Minibinder design against a bacterial O-acetyl-ADP-ribose deacetylase

The target is a bacterial O-acetyl-ADP-ribose deacetylase.

Target sequence: MKSRIHVLQGDITQLAVDVIVNAANSSLMGGGGVDGAIHRAAGPELLEACQKVRRQQGECPTGHAVITIAGNLPARAVIHTVGPVWRDGEHNEDQLLHDAYLNSLKLAQANGYKSIAFPAISTGVYGFPRAAAAEIAVKTVSDFITRHALPEQIYFVCYDEENSRLYNRLLTQQGDE

Starting binder sequence: GLSPKERADKAVKKILGKDVKFKLVVQEDDDEDYPPSRFIFIEIFFDKISKEDKEKIEKAIEEALKNYKGKRVEVLIYE

In silico complex, binder last:
Amino acid sequence: MKSRIHVLQGDITQLAVDVIVNAANSSLMGGGGVDGAIHRAAGPELLEACQKVRRQQGECPTGHAVITIAGNLPARAVIHTVGPVWRDGEHNEDQLLHDAYLNSLKLAQANGYKSIAFPAISTGVYGFPRAAAAEIAVKTVSDFITRHALPEQIYFVCYDEENSRLYNRLLTQQGDE
Amino acid sequence: GLSPKERADKAVKKILGKDVKFKLVVQEDDDEDYPPSRFIFIEIFFDKISKEDKEKIEKAIEEALKNYKGKRVEVLIYE
Repeated sequence: MKSRIHVLQGDITQLAVDVIVNAANSSLMGGGGVDGAIHRAAGPELLEACQKVRRQQGECPTGHAVITIAGNLPARAVIHTVGPVWRDGEHNEDQLLHDAYLNSLKLAQANGYKSIAFPAISTGVYGFPRAAAAEIAVKTVSDFITRHALPEQIYFVCYDEENSRLYNRLLTQQGDE
Repeated sequence: GLSPKERADKAVKKILGKDVKFKLVVQEDDDEDYPPSRFIFIEIFFDKISKEDKEKIEKAIEEALKNYKGKRVEVLIYE
């Protein structure tokens, strides 16, 4: 297989991959956007699992990730990661977004998962500029897979065609497969 | 009536003054075709905030939103 990285336009909650990534807030208790969609599709078992994580460790810090069961989702697990809120670019936002992707990949690898799907992290109400966020996402994933066999397949799941074209352009510009 | 964001903004400014710098994010699931989230999330980002002011702000926002759609208010304050 020449490429391990794929771009999809669609609904991440419908993907039958090993793990999907949820763009969570630090409470882990749900939210709007993709977080809300994932919780609605997974049903109440997902929130119960998040509450258990919350009791065991407290909040999930920005840049960190945790893993739970997937409830009624077709995926086998959910990785919840907390991306930064965009302020002005001077609050370590680039590094924190990189860490959110990296720590999600590490969790998938540690659990032996072969496939992972990412939404766009921090580009909704958190306000991270779309092009900069996509650059960090593509670079972080590309760097990781050059050193690691797992996950075998990585999907960037985009809400709209504009974002899908952005990710495809960035992958072409890197020239890697 | 005032939106949750406007209520939270006013509560912060009443405690810390109108010139305080912060960013406010409000999240809730408003999909009426599926059972709504039991939560509304108020996320606030400061450069620096004392523990005493953090507690005052949490309580003030919880009070300002206590009857909002029957939802439980979750306040998250970041430095």

All structures and binding effects described here come from computation, not experiment.

Where Glu43Ile is made, the binder's predicted affinity slips. In the parent, here the starting binder, Glu43 sits on the second strand, hydrogen-bonding to the target's Tyr126 and resting against it. Isoleucine's side chain cannot form that bond, which may explain why the candidate has no reliable placement on the target. Glu43 stays.

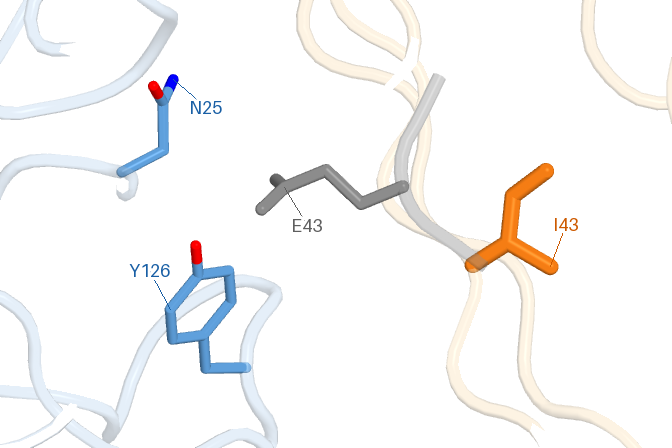
Glu43Ile laid onto the parent's pose near the target's Asn25 and Tyr126, with the old side chain gray, the new one orange and target residues blue. Only one of the repeated predictions is pictured each time, with dashes for its possible hydrogen bonds; the text goes by what most predictions agree on, which may be fewer bonds.

Should Phe39Trp be made, recognition of the target is expected to continue much as before. Phe39, also on the binder's second strand, only grazes the target's Met29, and the larger tryptophan finds no lasting contact. There seems to be little to lose here, and extra ring surface adds nothing. The parent is unchanged.

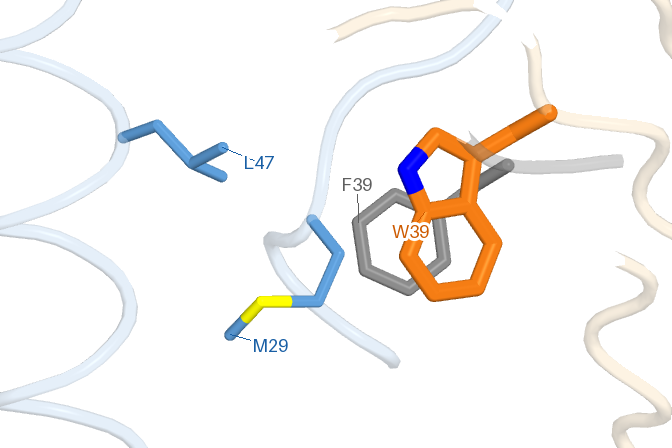
Phe39Trp beside the target's Met29 and Leu47.

Assuming the binder acquires Glu43Phe, the modelled complex is less stable. A phenyl ring could in principle stack against the target's Tyr126, but it cannot replace glutamate's hydrogen bond, and no dependable binding arrangement emerges. The mutation is dropped.

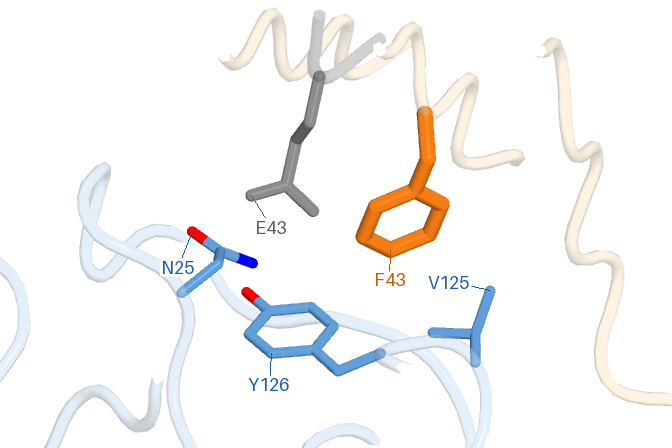
Glu43Phe with the target's Asn25, Val125 and Tyr126.

With Lys23Gln, computed affinity is roughly preserved. On the binder's first strand, Lys23 lies against the target's Val85 and hydrogen-bonds to the backbone of Trp86. Glutamine loses the Val85 contact but keeps the bond, suggesting that a fairly long, neutral donor can stand in for lysine. With no clear gain, the parent keeps Lys23.

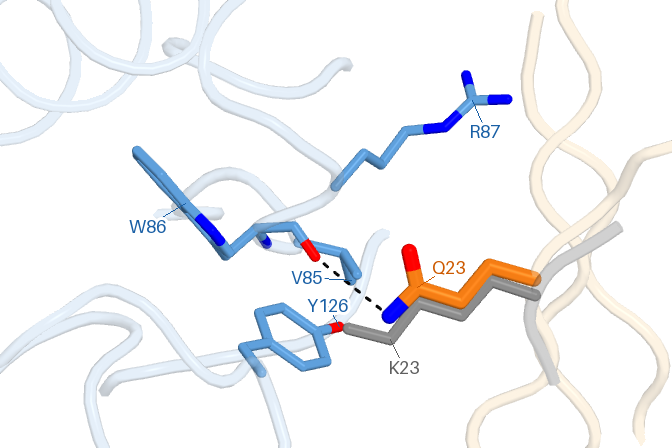
Lys23Gln with the target's Val85, Trp86, Arg87 and Tyr126.

If Phe39Tyr is made, predicted recognition is essentially unaltered. The binder's light touch on the target's Met29 lapses, and the added hydroxyl finds no steady partner there. Like tryptophan, tyrosine is tolerated but not adopted.

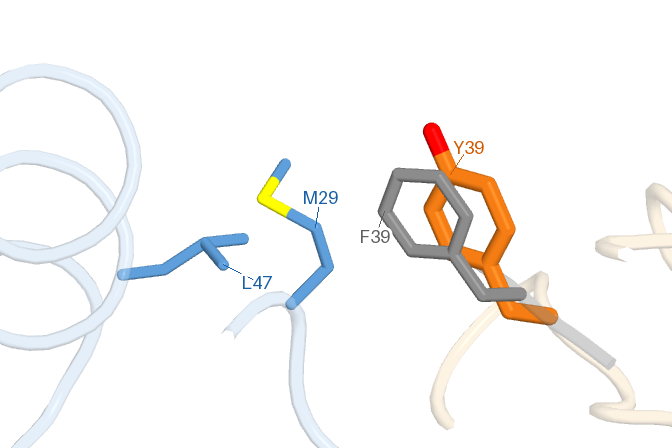
Phe39Tyr beside the target's Met29 and Leu47.

Once the binder acquires Phe45His, the complex is predicted to be more stable. Both rings sit on the second strand and lean against the target's Val85 and Arg87, so the contacts alone do not explain the gain. A smaller, more polar ring may better suit a spot bordered by a charged side chain. This candidate becomes the parent.

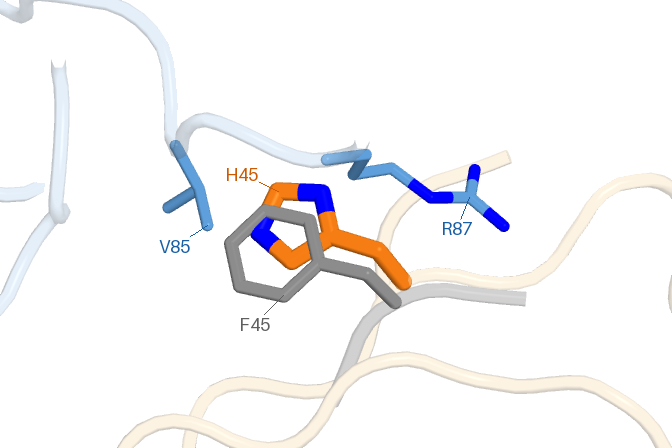
Phe45His with the target's Val85 and Arg87.

Where Phe39Asp is made, modelled affinity falls. In the current parent, Phe39 rests on the target's Met29, whereas the aspartate candidate cannot be placed with any certainty. Since tryptophan and tyrosine give up that contact harmlessly, the likelier problem is a short, charged side chain beside a nonpolar patch, or aspartate's poor fit in a strand. Phe39 is retained.

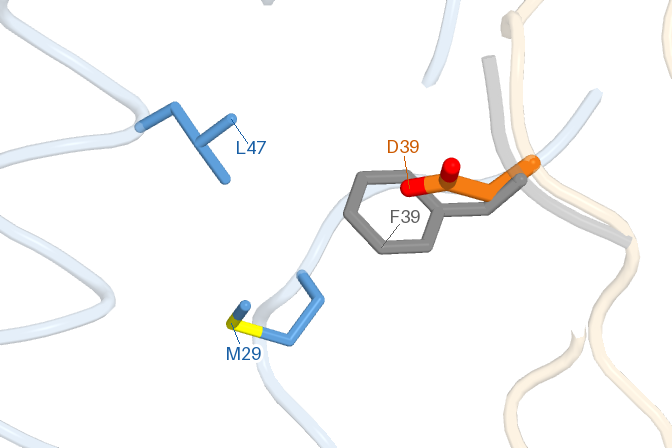
Phe39Asp laid onto the parent's pose near the target's Met29 and Leu47.

Should Glu43Leu be made, recognition is predicted to deteriorate sharply. The binder again gives up the carboxylate that bonds to the target's Tyr126, and again its position becomes uncertain. Isoleucine, phenylalanine and leucine differ in shape but all lack a polar tip, which points to the hydrogen bond, or glutamate's charge, as what matters. The parent keeps Glu43.

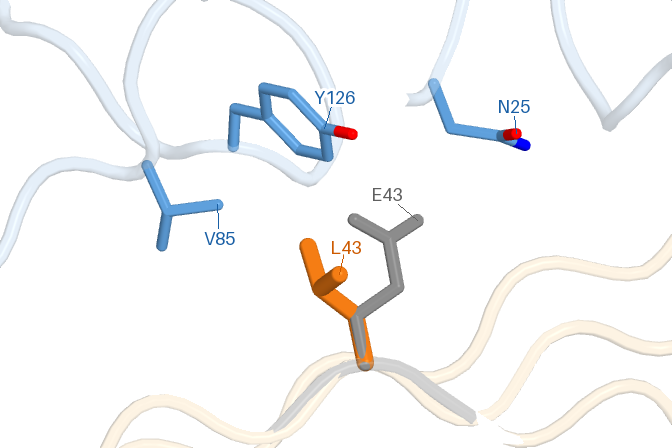
Glu43Leu laid onto the parent's pose near the target's Asn25, Val85 and Tyr126.

Assuming the binder acquires Tyr78His, the computed complex is much more stable. Tyr78, on the third strand, lies against the target's Ser26 and hydrogen-bonds to it. Histidine gives up the packing but bonds to both Ser26 and the target's Glu59. Its ring nitrogens can engage separate partners, and the added link to an acidic residue plausibly drives the gain. His78 joins His45 in the new parent.

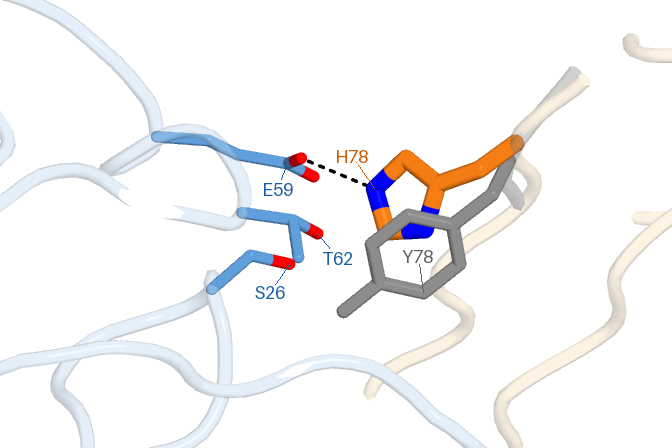
Tyr78His with the target's Ser26, Glu59 and Thr62.

With His45Arg, the binder's predicted affinity drops steeply. Histidine touches the target's Val85 and Arg87. Arginine stays against Arg87 and forms a hydrogen bond to the target's Thr62, but it leaves Val85, and the binder's Asp47 loses its bond to the target's His91. A long, positive side chain next to Arg87 probably unsettles a site that accommodates phenylalanine and histidine rings. His45 stays.

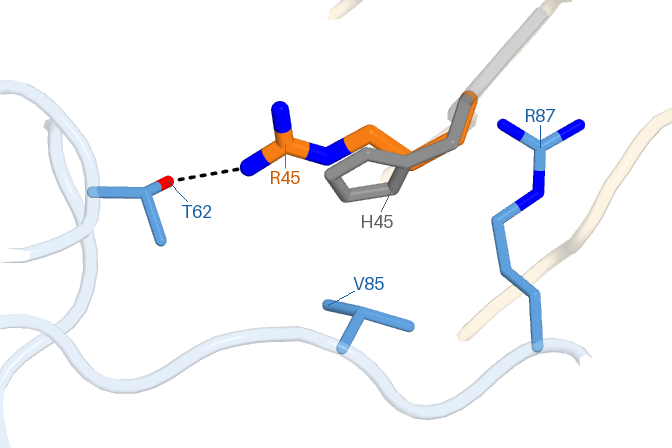
His45Arg with the target's Thr62, Val85 and Arg87.

If Asp47Tyr is made, recognition is expected to suffer badly. From a binder loop, Asp47 forms a salt bridge with the target's Arg87 and a hydrogen bond with His91. Tyrosine merely brushes Arg87, and the binder's Lys23 also loses the contact it has with that arginine in this parent. A bulky, neutral ring appears to be a poor substitute for the charge pairing, and the mutation is discarded.

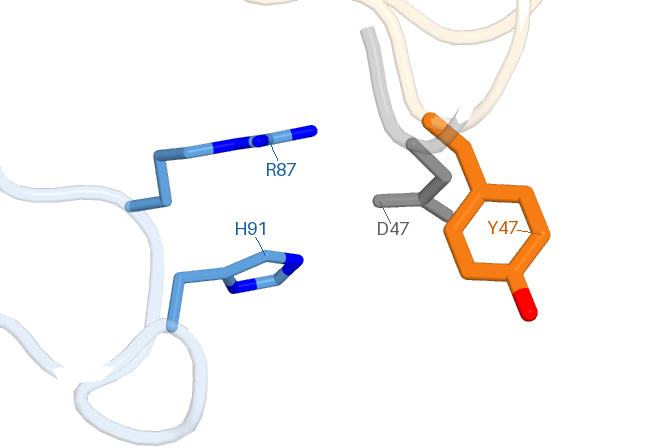
Asp47Tyr with the target's Arg87 and His91.

When the binder acquires Lys23Asp, the modelled complex is far less stable. Lysine lies along the target's Val85 and Arg87, while aspartate touches Arg87 and forms a salt bridge with it but leaves Val85. Glutamine also left Val85, in an earlier parent and without penalty, so that loss is unlikely to be the whole cause. Aspartate may be too short, or its charge may crowd the binder's Asp47, which already pairs with Arg87. Lys23 is kept.

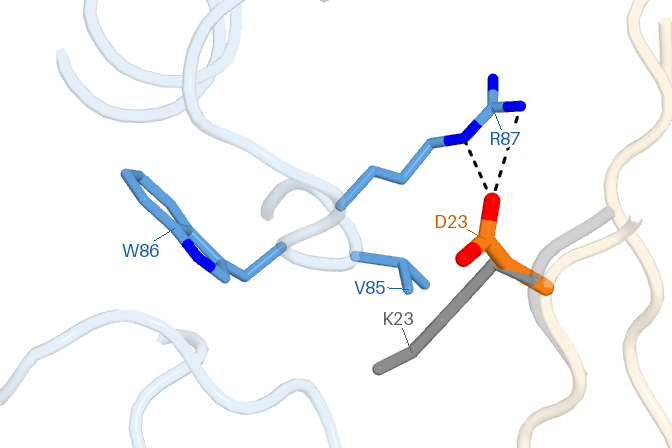
Lys23Asp with the target's Val85, Trp86 and Arg87.

Where Asp29Gln is made, computed affinity declines. Asp29, on the binder's first strand, forms a salt bridge with Arg40 on a target helix. Neutral glutamine settles against the target's Gly31 instead, and that contact apparently does not repay the lost charge pair. The parent retains Asp29.

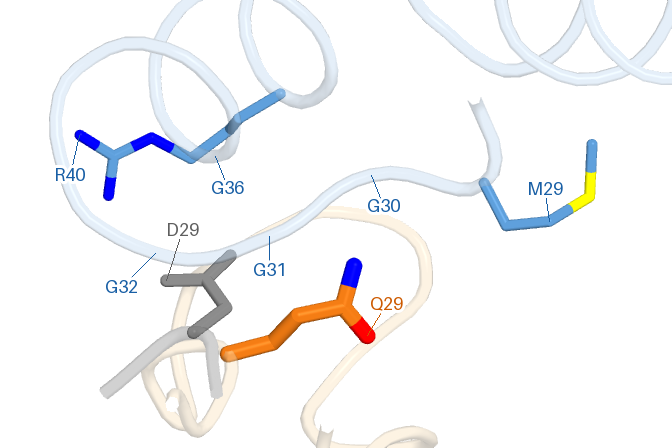
Asp29Gln with the target's Met29, Gly30, Gly31, Gly32, Gly36 and Arg40.

Should Phe41Leu be made, predicted recognition improves. Phe41, on the binder's second strand, spreads over the target's Asn25, Met29, Gly30 and Gly31, whereas leucine touches only Asn25. The reduced contact does not itself account for the gain, though a smaller hydrophobic side chain may let the strand sit more comfortably against this glycine-rich loop. Leu41 is carried forward in the new parent.

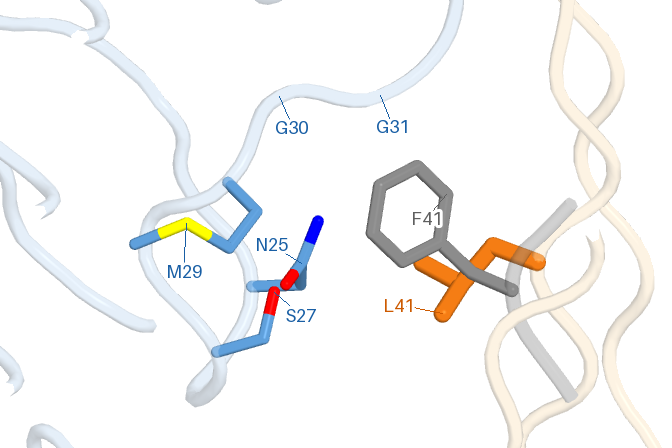
Phe41Leu with the target's Asn25, Ser27, Met29, Gly30 and Gly31.

Assuming the binder acquires Ile40Val, the complex is modelled as about equally stable. Neither side chain at this second-strand position makes lasting contact with the target, and both are branched residues that suit a strand. The binder's Tyr34 picks up a contact with the target's Pro44, to no evident benefit. The parent is unchanged.

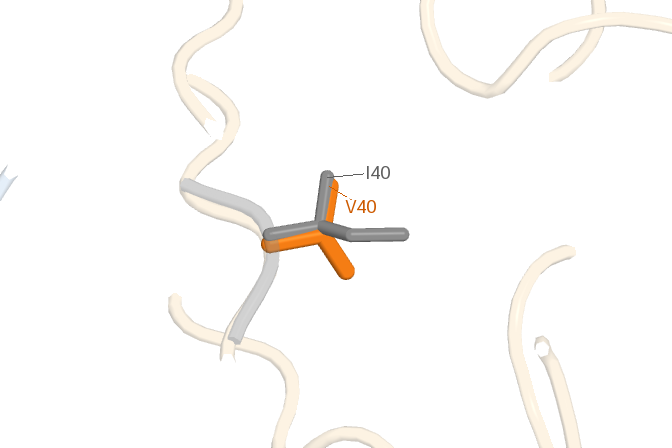
Ile40Val, with no target residue close enough to draw.

With Lys13Arg, predicted affinity holds about level. This position is on the binder's first helix, and neither residue engages the target in any sustained way. The swap also preserves the positive charge, so little effect is a reasonable result. Lys13 remains.

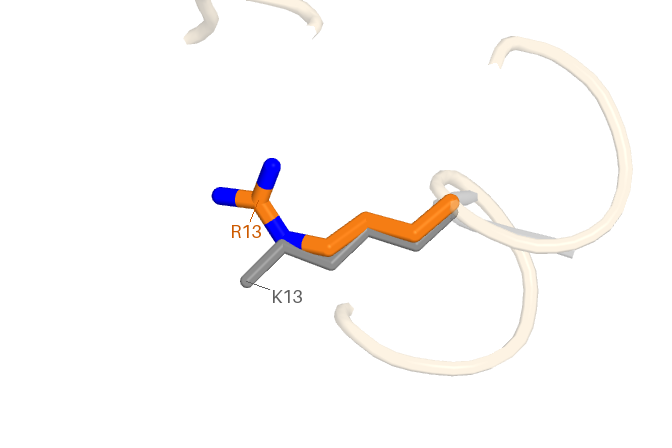
Lys13Arg, with no target residue near enough to show.

If Ala60Ser is made, recognition is expected to stay much the same. Alanine and serine, on the binder's second helix, both lack a steady partner on the target. Elsewhere, the binder's Tyr34 gains a hydrogen bond to the backbone of the target's Gly43, without a clear advantage. The mutation is not kept.

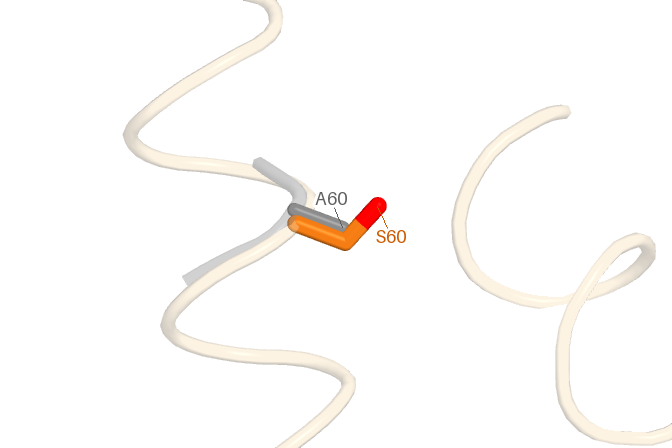
Ala60Ser, with no target residue within drawing range.

Once the binder acquires Phe39Leu, the computed complex is about as stable as before. In this parent, Phe39 lies against the target's Gly30 and Gly31, and leucine does likewise, so a ring seems unnecessary. The binder's Tyr34 gains a bond to the target's Gly43 backbone and a contact with Pro44, and the binder's Arg72 bonds to the target's Met29 backbone. Meanwhile the binder's Asp47 loses its bond to the target's His91. These shifts may offset one another, and Phe39 stays.

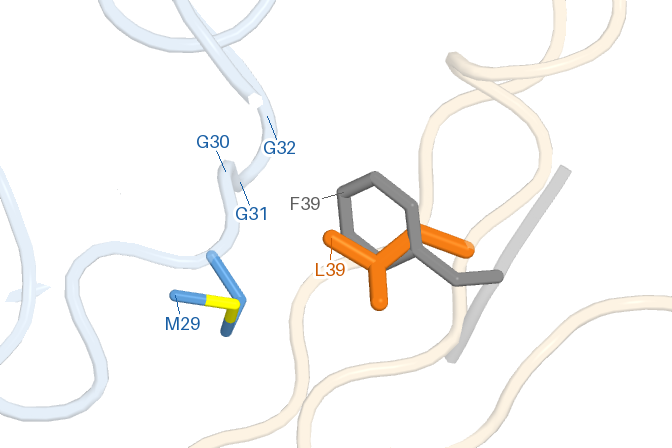
Phe39Leu with the target's Met29, Gly30, Gly31 and Gly32.

The best design overall is Phe41Leu/Phe45His/Tyr78His. It is predicted to bind far better than the starting binder, and its modelled interface is well defined.

Final binder sequence: GLSPKERADKAVKKILGKDVKFKLVVQEDDDEDYPPSRFILIEIHFDKISKEDKEKIEKAIEEALKNYKGKRVEVLIHE

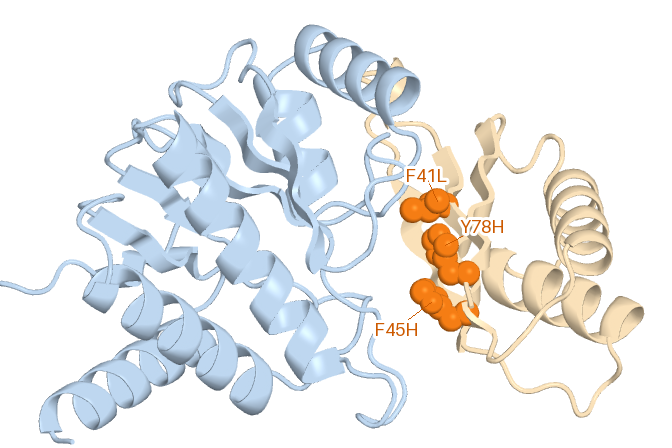
The whole final complex, with the target pale blue, the binder pale orange and side chains that differ from the start as orange spheres.

Against this target, the predictions favor a binder that presents well-placed polar groups from its strands and adjoining loops. They favor glutamate at binder position 43 for the target's Tyr126, aspartate at 47 for Arg87 and His91, and aspartate at 29 for Arg40. Histidine is preferred at 78, where it links the target's Ser26 and Glu59, and at 45, against Val85 and Arg87. Binder position 41 does better with leucine than phenylalanine, position 23 accepts lysine or glutamine, and position 39 tolerates leucine or an aromatic residue.

The rest of the modelled interface was not varied, so its preferences are untested. The binder's Val25 nestles against the target's Val85, Val125 and Tyr126, and the binder's Gln27 touches the target's Val125 and bonds to its Gly32 backbone. The binder's Asp31 and Tyr34 both meet the target's Arg40, while the binder's Leu76 rests on the target's Asn25 and Ser27.

The predictions argue against hydrophobic replacements at binder position 43, removal of the acids at 29 and 47, arginine at 45, and aspartate at 23 or 39. Conservative swaps away from the interface, at 13, 40 and 60, make little difference. A new salt bridge or broader contact does not guarantee better predicted binding here, and the favored designs keep the existing polar anchors while using smaller side chains at 41, 45 and 78.